Interviewer: The target is shikimate kinase, and the binder is a nanobody. Numbering is sequential along each chain. How does the starting design sit?
Target: MKLVIIFGPQASGKMTIGHALEKSTELKLFHNHMTIELLAPYFGFSSEMWRLATKFRQEIFEAAADSGLYGMIFTYVWAFDLQNDWDYIDSVCTIIEERGGEVYFVELETALEERLERNKTPHRLQHKPSKRDTARSEQNLLTTMEQHRLNSHEGEITRERYIRIDNTHLSADEAAQRIKEEFQL
Starting binder: QVQLQESGGGLVQAGGSLRLTCALSERAISFYNVGWFRQPPGKEREFVASLDGDDDYTHYTDSVKGRFTISRDNAENTLYLQMNSLKTEDTAVYYCAAARGDGLDPDSPEVYWGQGTQVTVSS

Here is the predicted structure of the unmutated complex.
């Protein structure tokens, strides 16, 4: 079983590239929301629901790794200054690899100006932002970049199945095609 | 670390509306999963609504679905809860919450909380 982990900062195109890769391969995109949607009708949004959602995601990775499933795509915003993020990714890799699976790492880099442009796009039905509102949103994104490291340093990721893609000027289909070709997916 | 401040609570008659605001500081709202919890008088804190910071996917508890709308404004770094058709059962202290990771488990020490805003719905 093949697990492709796509990681990068917010507004780097992780989900759009994940969908494009799913469309062009036998990989299946796995959303964290699937376990929540399964469990919430029975448990509501209790602590039990959240506990089970986390456990079921782990067990789905275990079962998929032991199955005939070709593979899965998982997206993550990895803060490389946070040990908990490292520990989580290591736990997922252990699950897959102990069962004979392979994990592929795709790090997205997107130029700051392109991420700022994507950050201006409304996520909800909102009033159009003023110039002051846009400047505040941009400052908040910049502050997060100053306070958390959302791309790895050269050589920090030591895994062999790893690619770093500057997708600033790539479409999602172009980025997905490059991933597919690099890892022969 | 992210800091959260709720506002917009108050006294309102049943059938009325309120809009709660949660201002985030120190961190961009899109870095977190965010949501609203409430604590009715004499009861445990309970989930109301959540919004995923990366893809804006939303969840609602059944008792508020169709009446409450969660949203955010990245430019203002602010989370909202629009509460319509309010009922006396909606009387509670409302808390804003933010977390990295898989969700907003209220028992997790990794969830950041605001101080709360009182909503009182009179009959």
């Amino acid at each position: 079983m093949k697990l492709v982990i796509i990681f990068g900062p917010q507004a780097s195109g992780k989900m759009t590239i994940g969908h494009a890769l799913e469309k062009s391969t036998e990989l299946k995109l796995f959303h964290n929301h699937m376990t929540i949607e399964l469990l919430a009708p029975y448990f509501g949004f209790s602590s039990e629901m959240w506990r089970l959602a986390t456990k079921f995601r782990q067990e789905i990775f275990e079962a998929a790794a032991d199955s005939g499933l070709y593979g899965m795509i998982f997206t993550y915003v990895w803060a490389f200054d946070l040990q908990n993020d490292w520990d989580y990714i290591d736990s997922v890799c252990t699950i897959i690899e102990e069962r004979g699976g392979e994990v592929y790492f795709v790090e997205l880099e997107t130029a700051l100006e392109e991420r700022l442009e994507r950050n201006k796009t409304p996520h909800r039905l909102q009033h159009k932002p003023s110039k002051r509102d846009t400047a505040r949103s941009e400052q908040n994104l910049l502050t997060t970049m100053e306070q958390h490291r959302l791309n790895s340093h050269e050589g920090e990721i030591t895994r062999e199945r790893y690619i770093r893609i500057d997708n600033t000027h790539l479409s999602a289909d172009e980025a997905a095609q490059r991933i597919k070709e690099e890892f022969q997916l | 670390q992210v800091q959260l401040q709720e506002s917009g609570g108050g006294l309102v008659q049943a059938g009325g509306s309120l809009r709660l605001t949660c201002a985030l500081s120190e961190r961009a709202i899109s870095f977190y999963n965010v949501g609203w919890f409430r604590q009715p008088p004499g009861k445990e804190r309970e989930f109301v609504a959540s919004l995923d910071g990366d893809d804006d996917y939303t969840h609602y508890t059944d008792s508020v679905k169709g009446r409450f709308t969660i949203s955010r404004d990245n430019a203002e770094n602010t989370l909202y809860l629009q509460m319509n058709s309010l009922k006396t059962e909606d009387t509670a202290v409302y808390y804003c919450a933010a977390a990295r990771g898989d969700g907003l488990d209220p028992d997790s020490p990794e969830v950041y909380w605001g101080q709360g805003t009182q909503v009182t719905v009179s009959s």

Designer: All three CDRs reach the target. In CDR1, Phe31 rests against the target's His148 and Leu150. In CDR2, Asp54 forms a salt bridge with the target's Lys14, while Tyr57 covers His33 and hydrogen-bonds Glu37. In CDR3, Arg100 pairs with the target's Asp85, Asp102 with its Arg57, and Asp107 hydrogen-bonds its Ser47. The binding labels come from scoring the interfaces of predicted structures, so poses and outcomes alike are computed, not measured.

Interviewer: The first round joins two CDR1 mutations, R27H/F31P. What is there to lose?

Designer: Arg27 has only light contact with the target's Gln147 and His148; Phe31 is the ring against His148 and Leu150. The modelled interaction stays about level, so the starting design remains the current lead. The pose shifts. His27 makes a backbone hydrogen bond to His148, and Pro31 keeps His148 but not Leu150. Ser30 gains a bond to the target's Thr144, and Arg72 and Asn74 gain bonds to its Asn140, while Tyr57 loses its packing on Glu37 and Glu76 its salt bridge with Arg136. The gains and losses probably offset each other.

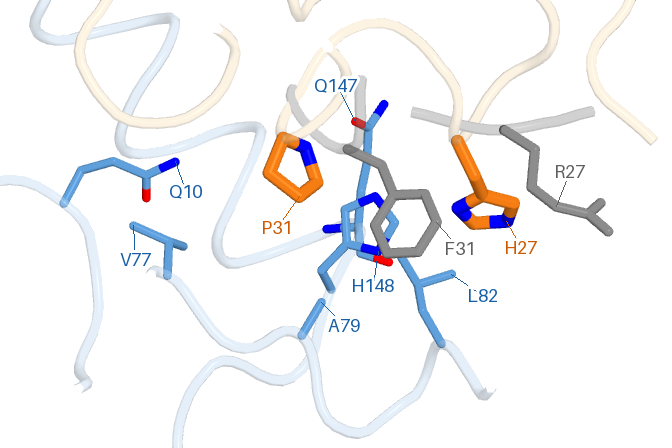
R27H and F31P near the target's Gln147 and His148, with the old side chains gray, the new ones orange and the target's residues blue. Throughout, dashed lines are the polar contacts of just the one model drawn; the text follows the consensus of the predictions, so the two can differ.

Interviewer: Next comes F31Y/D56S, again on the starting design. What do those two residues do beforehand?

Designer: Phe31 packs against the target's His148 and Leu150, whereas Asp56, in CDR2, has no steady partner. With both mutations, the design is far less likely to bind, by the model. No reliable placement emerges, so the new contacts can't be read. Tyrosine's added hydroxyl may suit this largely nonpolar contact poorly, but the pair doesn't separate that from the change at 56. The lead is unchanged.

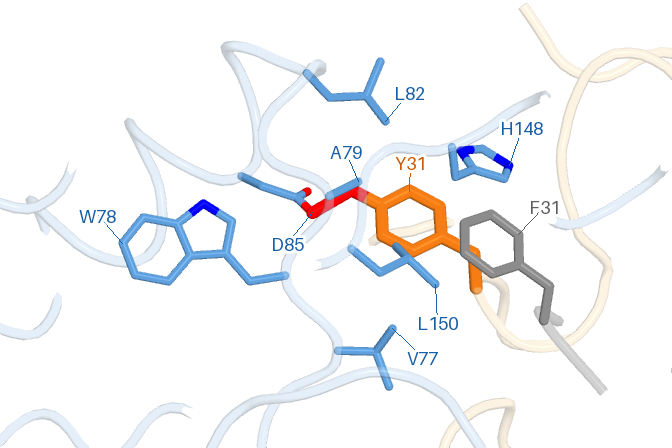
F31Y beside the target's His148 and Leu150.

Interviewer: Then R27Y/D54K/D107Q, one mutation in each CDR. What is at stake?

Designer: Arg27 lies lightly by the target's Gln147 and His148, Asp54 holds the salt bridge with Lys14, and Asp107 hydrogen-bonds Ser47. The triple is predicted to weaken binding greatly, and it is dropped. Its pose is too uncertain to interpret. D54K is the natural suspect, since it sets a positive charge opposite the target's positive Lys14, though the other two changes could contribute.

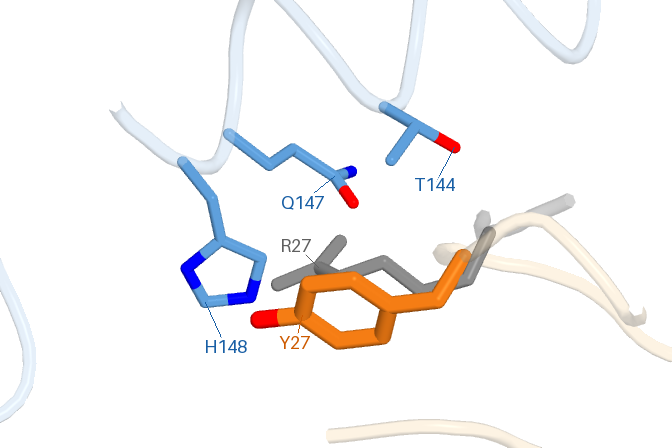
R27Y near the target's Thr144, Gln147 and His148.

Interviewer: What about Y57W/R100N?

Designer: Tyr57 packs on the target's His33 and Glu37 and hydrogen-bonds Glu37. Arg100 bonds to the backbone of Val77 and forms a salt bridge with Asp85. The modelled interaction gets weaker, and the starting design stays in the lead. There is no dependable view of the new contacts. Neutral asparagine can't replace arginine's charge opposite Asp85, which may be part of the cost; tryptophan's share is unknown.

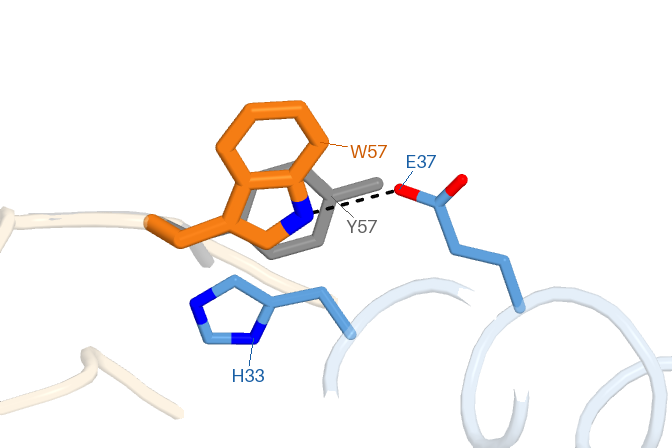
Y57W beside the target's His33 and Glu37.

Interviewer: Position 57 returns in Y57L/L104I/D107E. What are the old contacts?

Designer: Tyr57 still covers His33 and bonds Glu37 on the target. Leu104 only grazes Trp50, and Asp107 bonds Ser47. This version is less likely to bind, by the model, so nothing is carried forward. The model doesn't settle on a trustworthy arrangement. Leucine's side chain can't hydrogen-bond to Glu37, a plausible loss, but three changes came at once.

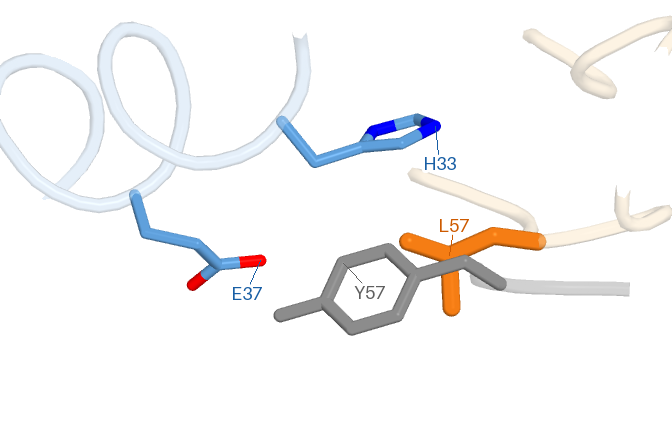
Y57L beside the target's His33 and Glu37.

Interviewer: A28S/E110Y looks quieter. Is either residue busy?

Designer: Not really. Ala28 sits lightly by the target's Asn140 and Thr144, and Glu110, late in CDR3, comes near Asn84. Even so, the pair is predicted to weaken binding, and the lead stands. The new pose is unreliable, and such slight starting contacts don't explain the drop.

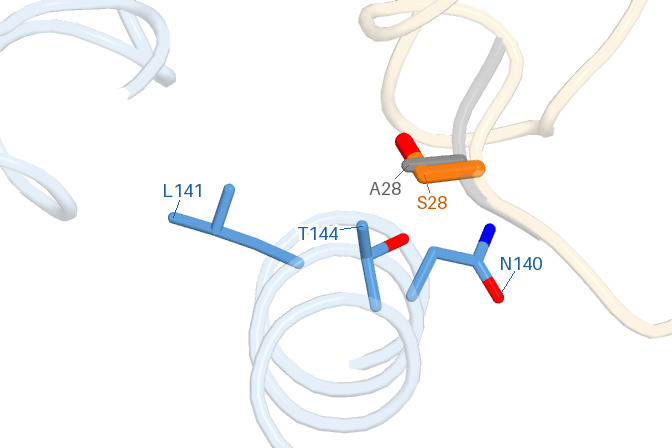
A28S near the target's Asn140, Leu141 and Thr144.

Interviewer: R27L/D54E keeps the acid at 54. What changes?

Designer: Arg27's light contact with the target's Gln147 and His148 is at stake, along with Asp54's salt bridge to Lys14. The modelled interaction gets weaker, so this pair is set aside. Its new contacts can't be trusted. Glutamate keeps the negative charge, so lost charge at 54 isn't the answer; its extra length might fit less well, or the change at 27 might matter.

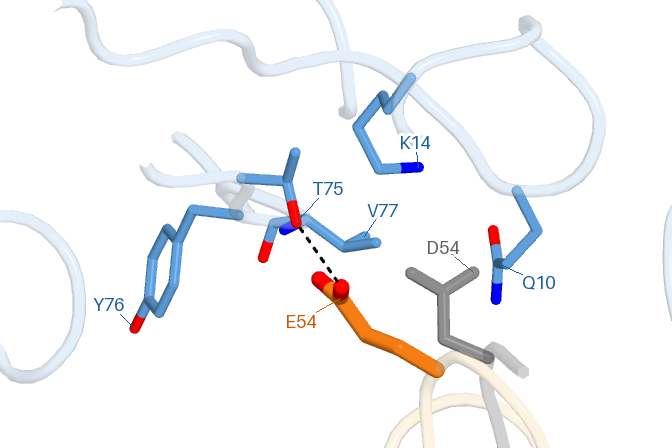
D54E near the target's Lys14 and Val77.

Interviewer: And F31L/E110Y?

Designer: Phe31 is the residue against the target's His148 and Leu150; Glu110 only skirts Asn84. By the model, this pair is less likely to bind than the starting design, which remains the lead. Again the placement is unclear. Leucine is nonpolar but smaller than phenylalanine and may fill less space here. E110Y also accompanied an earlier loss, so neither change can be blamed alone.

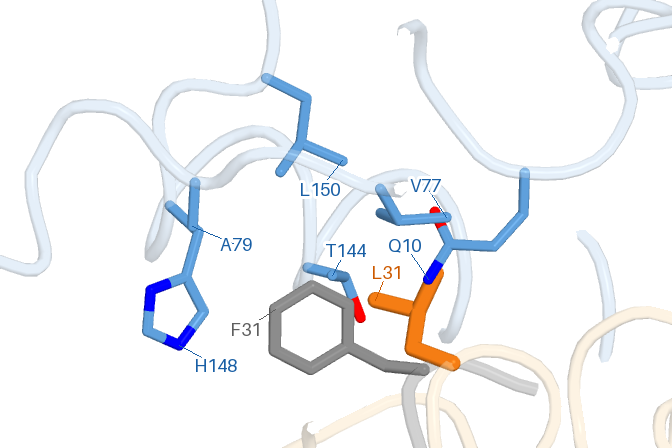
F31L near the target's His148 and Leu150.

Interviewer: Now CDR3, with G103L/D107N. What do the old residues offer?

Designer: Gly103 has no side chain to offer and merely brushes the target's Trp50. Asp107 hydrogen-bonds Ser47. Together, the mutations are predicted to strengthen binding, and both are carried forward in a new lead. Leu103 now packs against the target's Ile36, Ala53 and Arg57, while Asn107 gives up its bond and stays only close to Ser47 and Trp50. Asp102 gains bonds to Asn32 and Tyr88, and Pro106 settles on Trp50. The new nonpolar surface at 103 likely helps, though the pair isn't split.

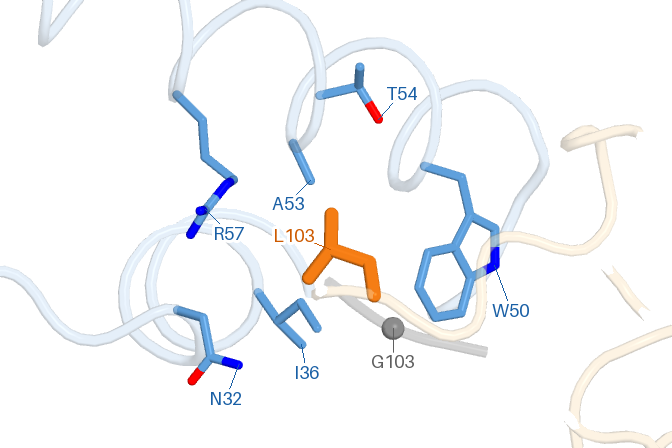
G103L among the target's Ile36, Trp50, Ala53 and Arg57.

Interviewer: On that lead, L103I/D105Y alters the new leucine and a neighbor. What does Asp105 do?

Designer: It packs on the target's Trp50 and hydrogen-bonds Thr54, while Leu103 covers Ile36, Ala53 and Arg57. The double mutant is far less likely to bind, by the model, and the lead keeps Leu103 and Asp105. No firm pose is available. Tyrosine is much bulkier than aspartate and may crowd the site, but the isoleucine isn't cleared either.

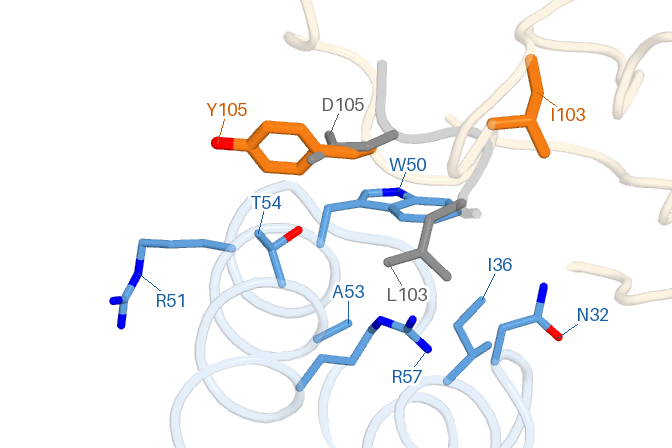
L103I and D105Y near the target's Ile36, Trp50, Ala53, Thr54 and Arg57.

Interviewer: S30N/L104F/P106K spans CDR1 and CDR3. What is in place?

Designer: Ser30 makes a backbone hydrogen bond to the target's Gln10, Leu104 lies close to Trp50, and Pro106 packs on that same tryptophan. With all three changed, the modelled interaction gets much weaker; the lead is untouched. The new contacts remain unresolved. Lysine puts a charge where a compact nonpolar residue met Trp50, one possible reason among three changes.

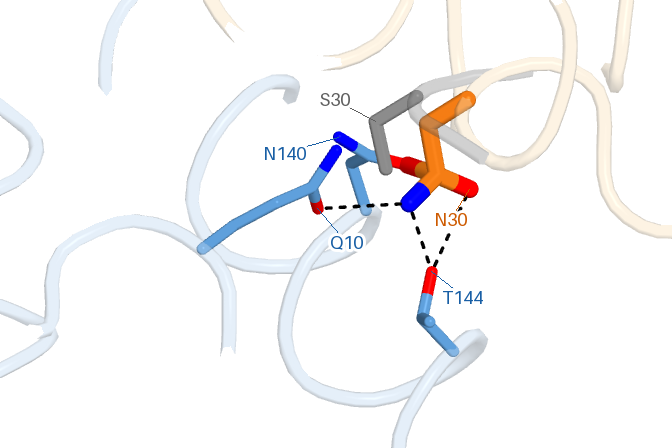
S30N near the target's Gln10, Asn140 and Thr144.

Interviewer: R27S/D52W/D54Y?

Designer: Arg27 now packs on the target's Gln147, Asp52 is just within reach of Asn32 and His33, and Asp54 pairs with Lys14. The triple is predicted to weaken binding severely, so the lead stays put. The model offers no pose worth reading. Tyrosine lacks the negative charge that aspartate presents to Lys14, a likely cost, though the large tryptophan could matter too.

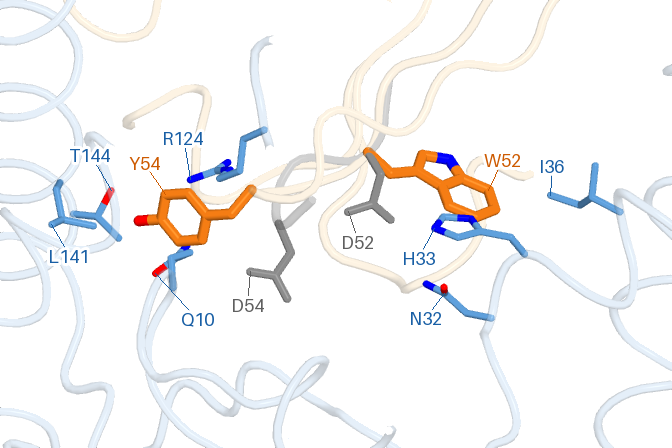
D52W and D54Y near the target's Asn32 and His33.

Interviewer: S30F/F31L/D105N moves the aromatic ring one position along. What do the old residues hold?

Designer: In the current lead, Ser30 has its backbone bond to the target's Gln10, Phe31 packs on Ala79, Leu82 and His148, and Asp105 touches Trp50 and bonds Thr54. The outcome is practically a tie, and the lead isn't replaced. The pose shifts: Phe30 spreads over Gln10, Thr144, Gln147, His148 and Leu150, Leu31 keeps only His148, and Asn105 retains both of its contacts. Elsewhere, Asp102 loses its bonds to Asn32 and Tyr88 and its packing on Arg57. The ring's new contacts may be paying for those losses.

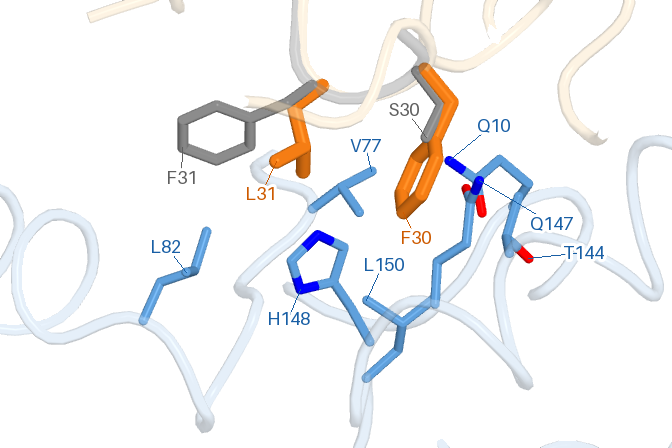
S30F and F31L near the target's Gln10, Thr144, Gln147, His148 and Leu150.

Interviewer: F31L comes back with D56G. What is the starting point?

Designer: Phe31 packs on the target's Ala79, Leu82 and His148; Asp56 has no lasting contact. The pair is predicted to weaken binding, and it isn't kept. Leu31 holds on to His148 alone, Gly56 touches nothing steadily, and Leu103 adds Thr54. The smaller leucine gives up nonpolar contact in this pose, which may explain the drop, but the glycine could also contribute.

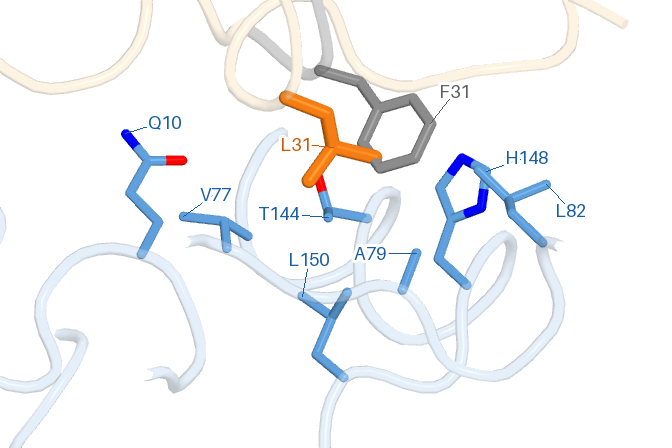
F31L near the target's Ala79, Leu82 and His148.

Interviewer: The same leucine appears in F31L/D102P/E110K. What does this one put at risk?

Designer: Phe31 has the packing just described. Asp102 has more to lose: a salt bridge and packing with the target's Arg57, plus hydrogen bonds to Asn32 and Tyr88. Glu110 only skims Asn84. This triple is more likely to bind, by the model, and all three mutations enter the new lead. The pose shifts, and Leu31 now meets Val77, Thr144, His148 and Leu150. Pro102 packs on Asn32, Arg57 and Tyr88, while Lys110 finds no steady partner. Glu26 gains His148, but Asp54 loses its salt bridge with Lys14. Broader nonpolar contact probably outweighs the lost polar bonds; which mutation matters most is unknown.

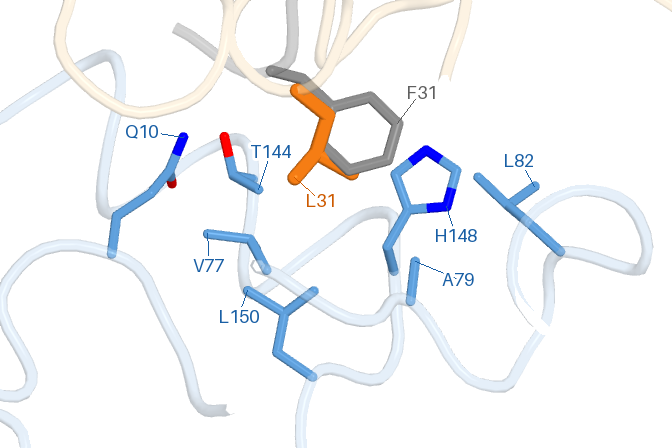
F31L near the target's Val77, Thr144, His148 and Leu150.

Interviewer: A99R/V111T sits at the two ends of CDR3. Do those residues touch the target?

Designer: Neither has a steady contact. Even so, the modelled interaction gets stronger, and both mutations join the lead. Arg99 and Thr111 still don't contact the target steadily. The changes lie elsewhere: Ser30 packs on the target's Thr144 and bonds Gln147, and Asp54 bonds the backbone of Val77, while Glu26 loses His148 and Arg27 loses Gln147. An indirect effect is possible, but the contacts don't show how it would arise.

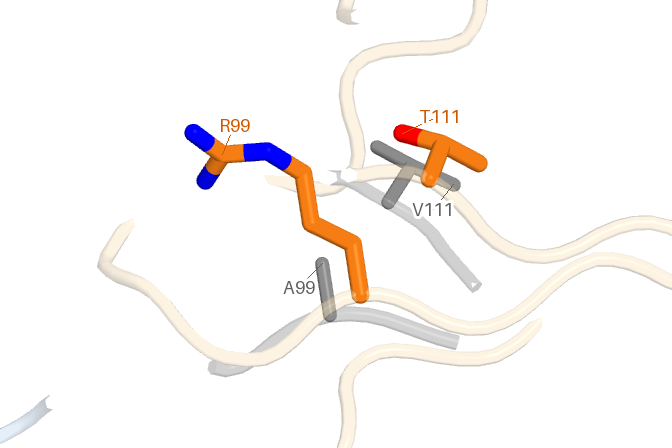
A99R and V111T, with no target residue close enough to be drawn.

Interviewer: Y57N/P106Y/N107I changes three contact residues. What do they do in the current lead?

Designer: Tyr57 packs on the target's His33 and Gln126, Pro106 on Trp50, and Asn107 hydrogen-bonds Ser47, including its backbone. The triple is predicted to weaken binding drastically, so all three old residues stay. In a shifted pose, Asn57 only skirts His123 and Gln126, Tyr106 moves to Phe61, and Ile107 packs on Val92. Asp54 loses Val77, and Leu104 loses Trp50. Isoleucine's side chain can't replace the bonds to Ser47, a likely part of the damage.

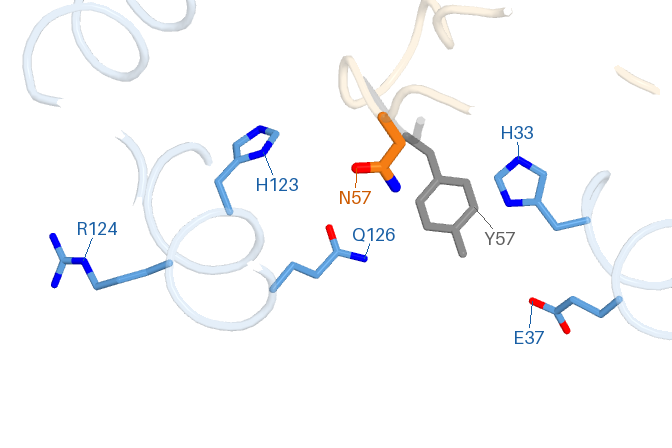
Y57N near the target's His33, His123 and Gln126.

Interviewer: And S30D/D56V?

Designer: Ser30 packs on the target's Thr144 and hydrogen-bonds Gln147 and His148; Asp56 passes near Arg124 and Ser137. The pair is less likely to bind, by the model, and the lead holds. Asp30 makes only loose contact around Gln10, Asn140, Leu141 and Thr144, and Val56 stays just near Arg124. Arg27 gains Gln147 and His148, but Leu31 loses Val77 and Gly53 loses Gln10. The lost bonds at 30 may explain part of the drop, with the share from 56 unresolved.

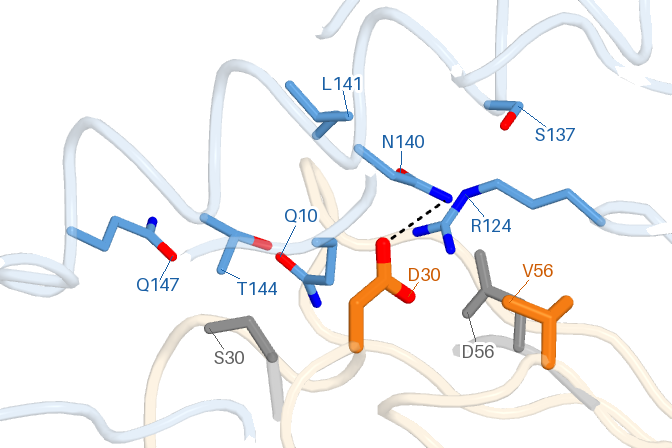
S30D and D56V near the target's Gln10, Arg124, Asn140 and Thr144.

Interviewer: Which design finishes as the overall best?

Designer: The one that gained A99R/V111T. Relative to the start it carries F31L/A99R/D102P/G103L/D107N/E110K/V111T, and it is predicted to bind far better.
Final binder: QVQLQESGGGLVQAGGSLRLTCALSERAISLYNVGWFRQPPGKEREFVASLDGDDDYTHYTDSVKGRFTISRDNAENTLYLQMNSLKTEDTAVYYCAARRGPLLDPNSPKTYWGQGTQVTVSS

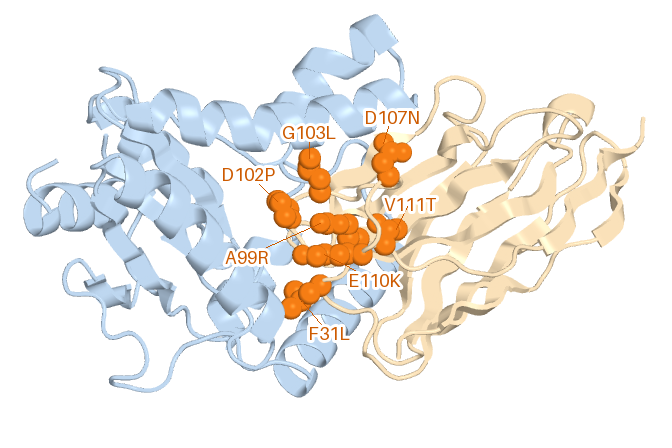
The whole final complex, with the target pale blue, the binder pale orange and the side chains that differ from the start as orange spheres.

Interviewer: What does this target want from a binder?

Designer: The predictions favor a nonpolar CDR3 patch: Leu103 against the target's Ile36, Ala53 and Arg57, Pro102 against Arg57 and Tyr88, and Leu104 and Pro106 against Trp50. Lysine or tyrosine at 106 appears only in much weaker combinations. Around that patch, polar residues do specific jobs. Arg100 pairs with Asp85, Asp105 bonds Thr54, and Asn107 bonds Ser47. Asparagine at 105 keeps the same contacts in a tied design, while isoleucine at 107 loses its bonds in a poor one.

In CDR2, the predictions favor keeping Tyr57, which packs on His33 and Gln126; tryptophan, leucine and asparagine all come with losses. Asp54 is also worth keeping, even though its partner changes from Lys14 to Val77. Every replacement there arrived with a change at 27, so its own cost isn't isolated.

In CDR1, a small polar Ser30 suits Thr144, Gln147 and His148, though phenylalanine can break even in another pose. Leu31 depends on its surroundings: it loses in two combinations, ties in one and wins beside Pro102 and Lys110. The things to avoid are a positive charge facing Lys14, bulk at 105 and tyrosine at 110, each with the caution that it was only tried in company. Finally, the gain with Arg99 and Thr111 shows that residues without direct contact can matter in the model, for reasons the contacts leave open.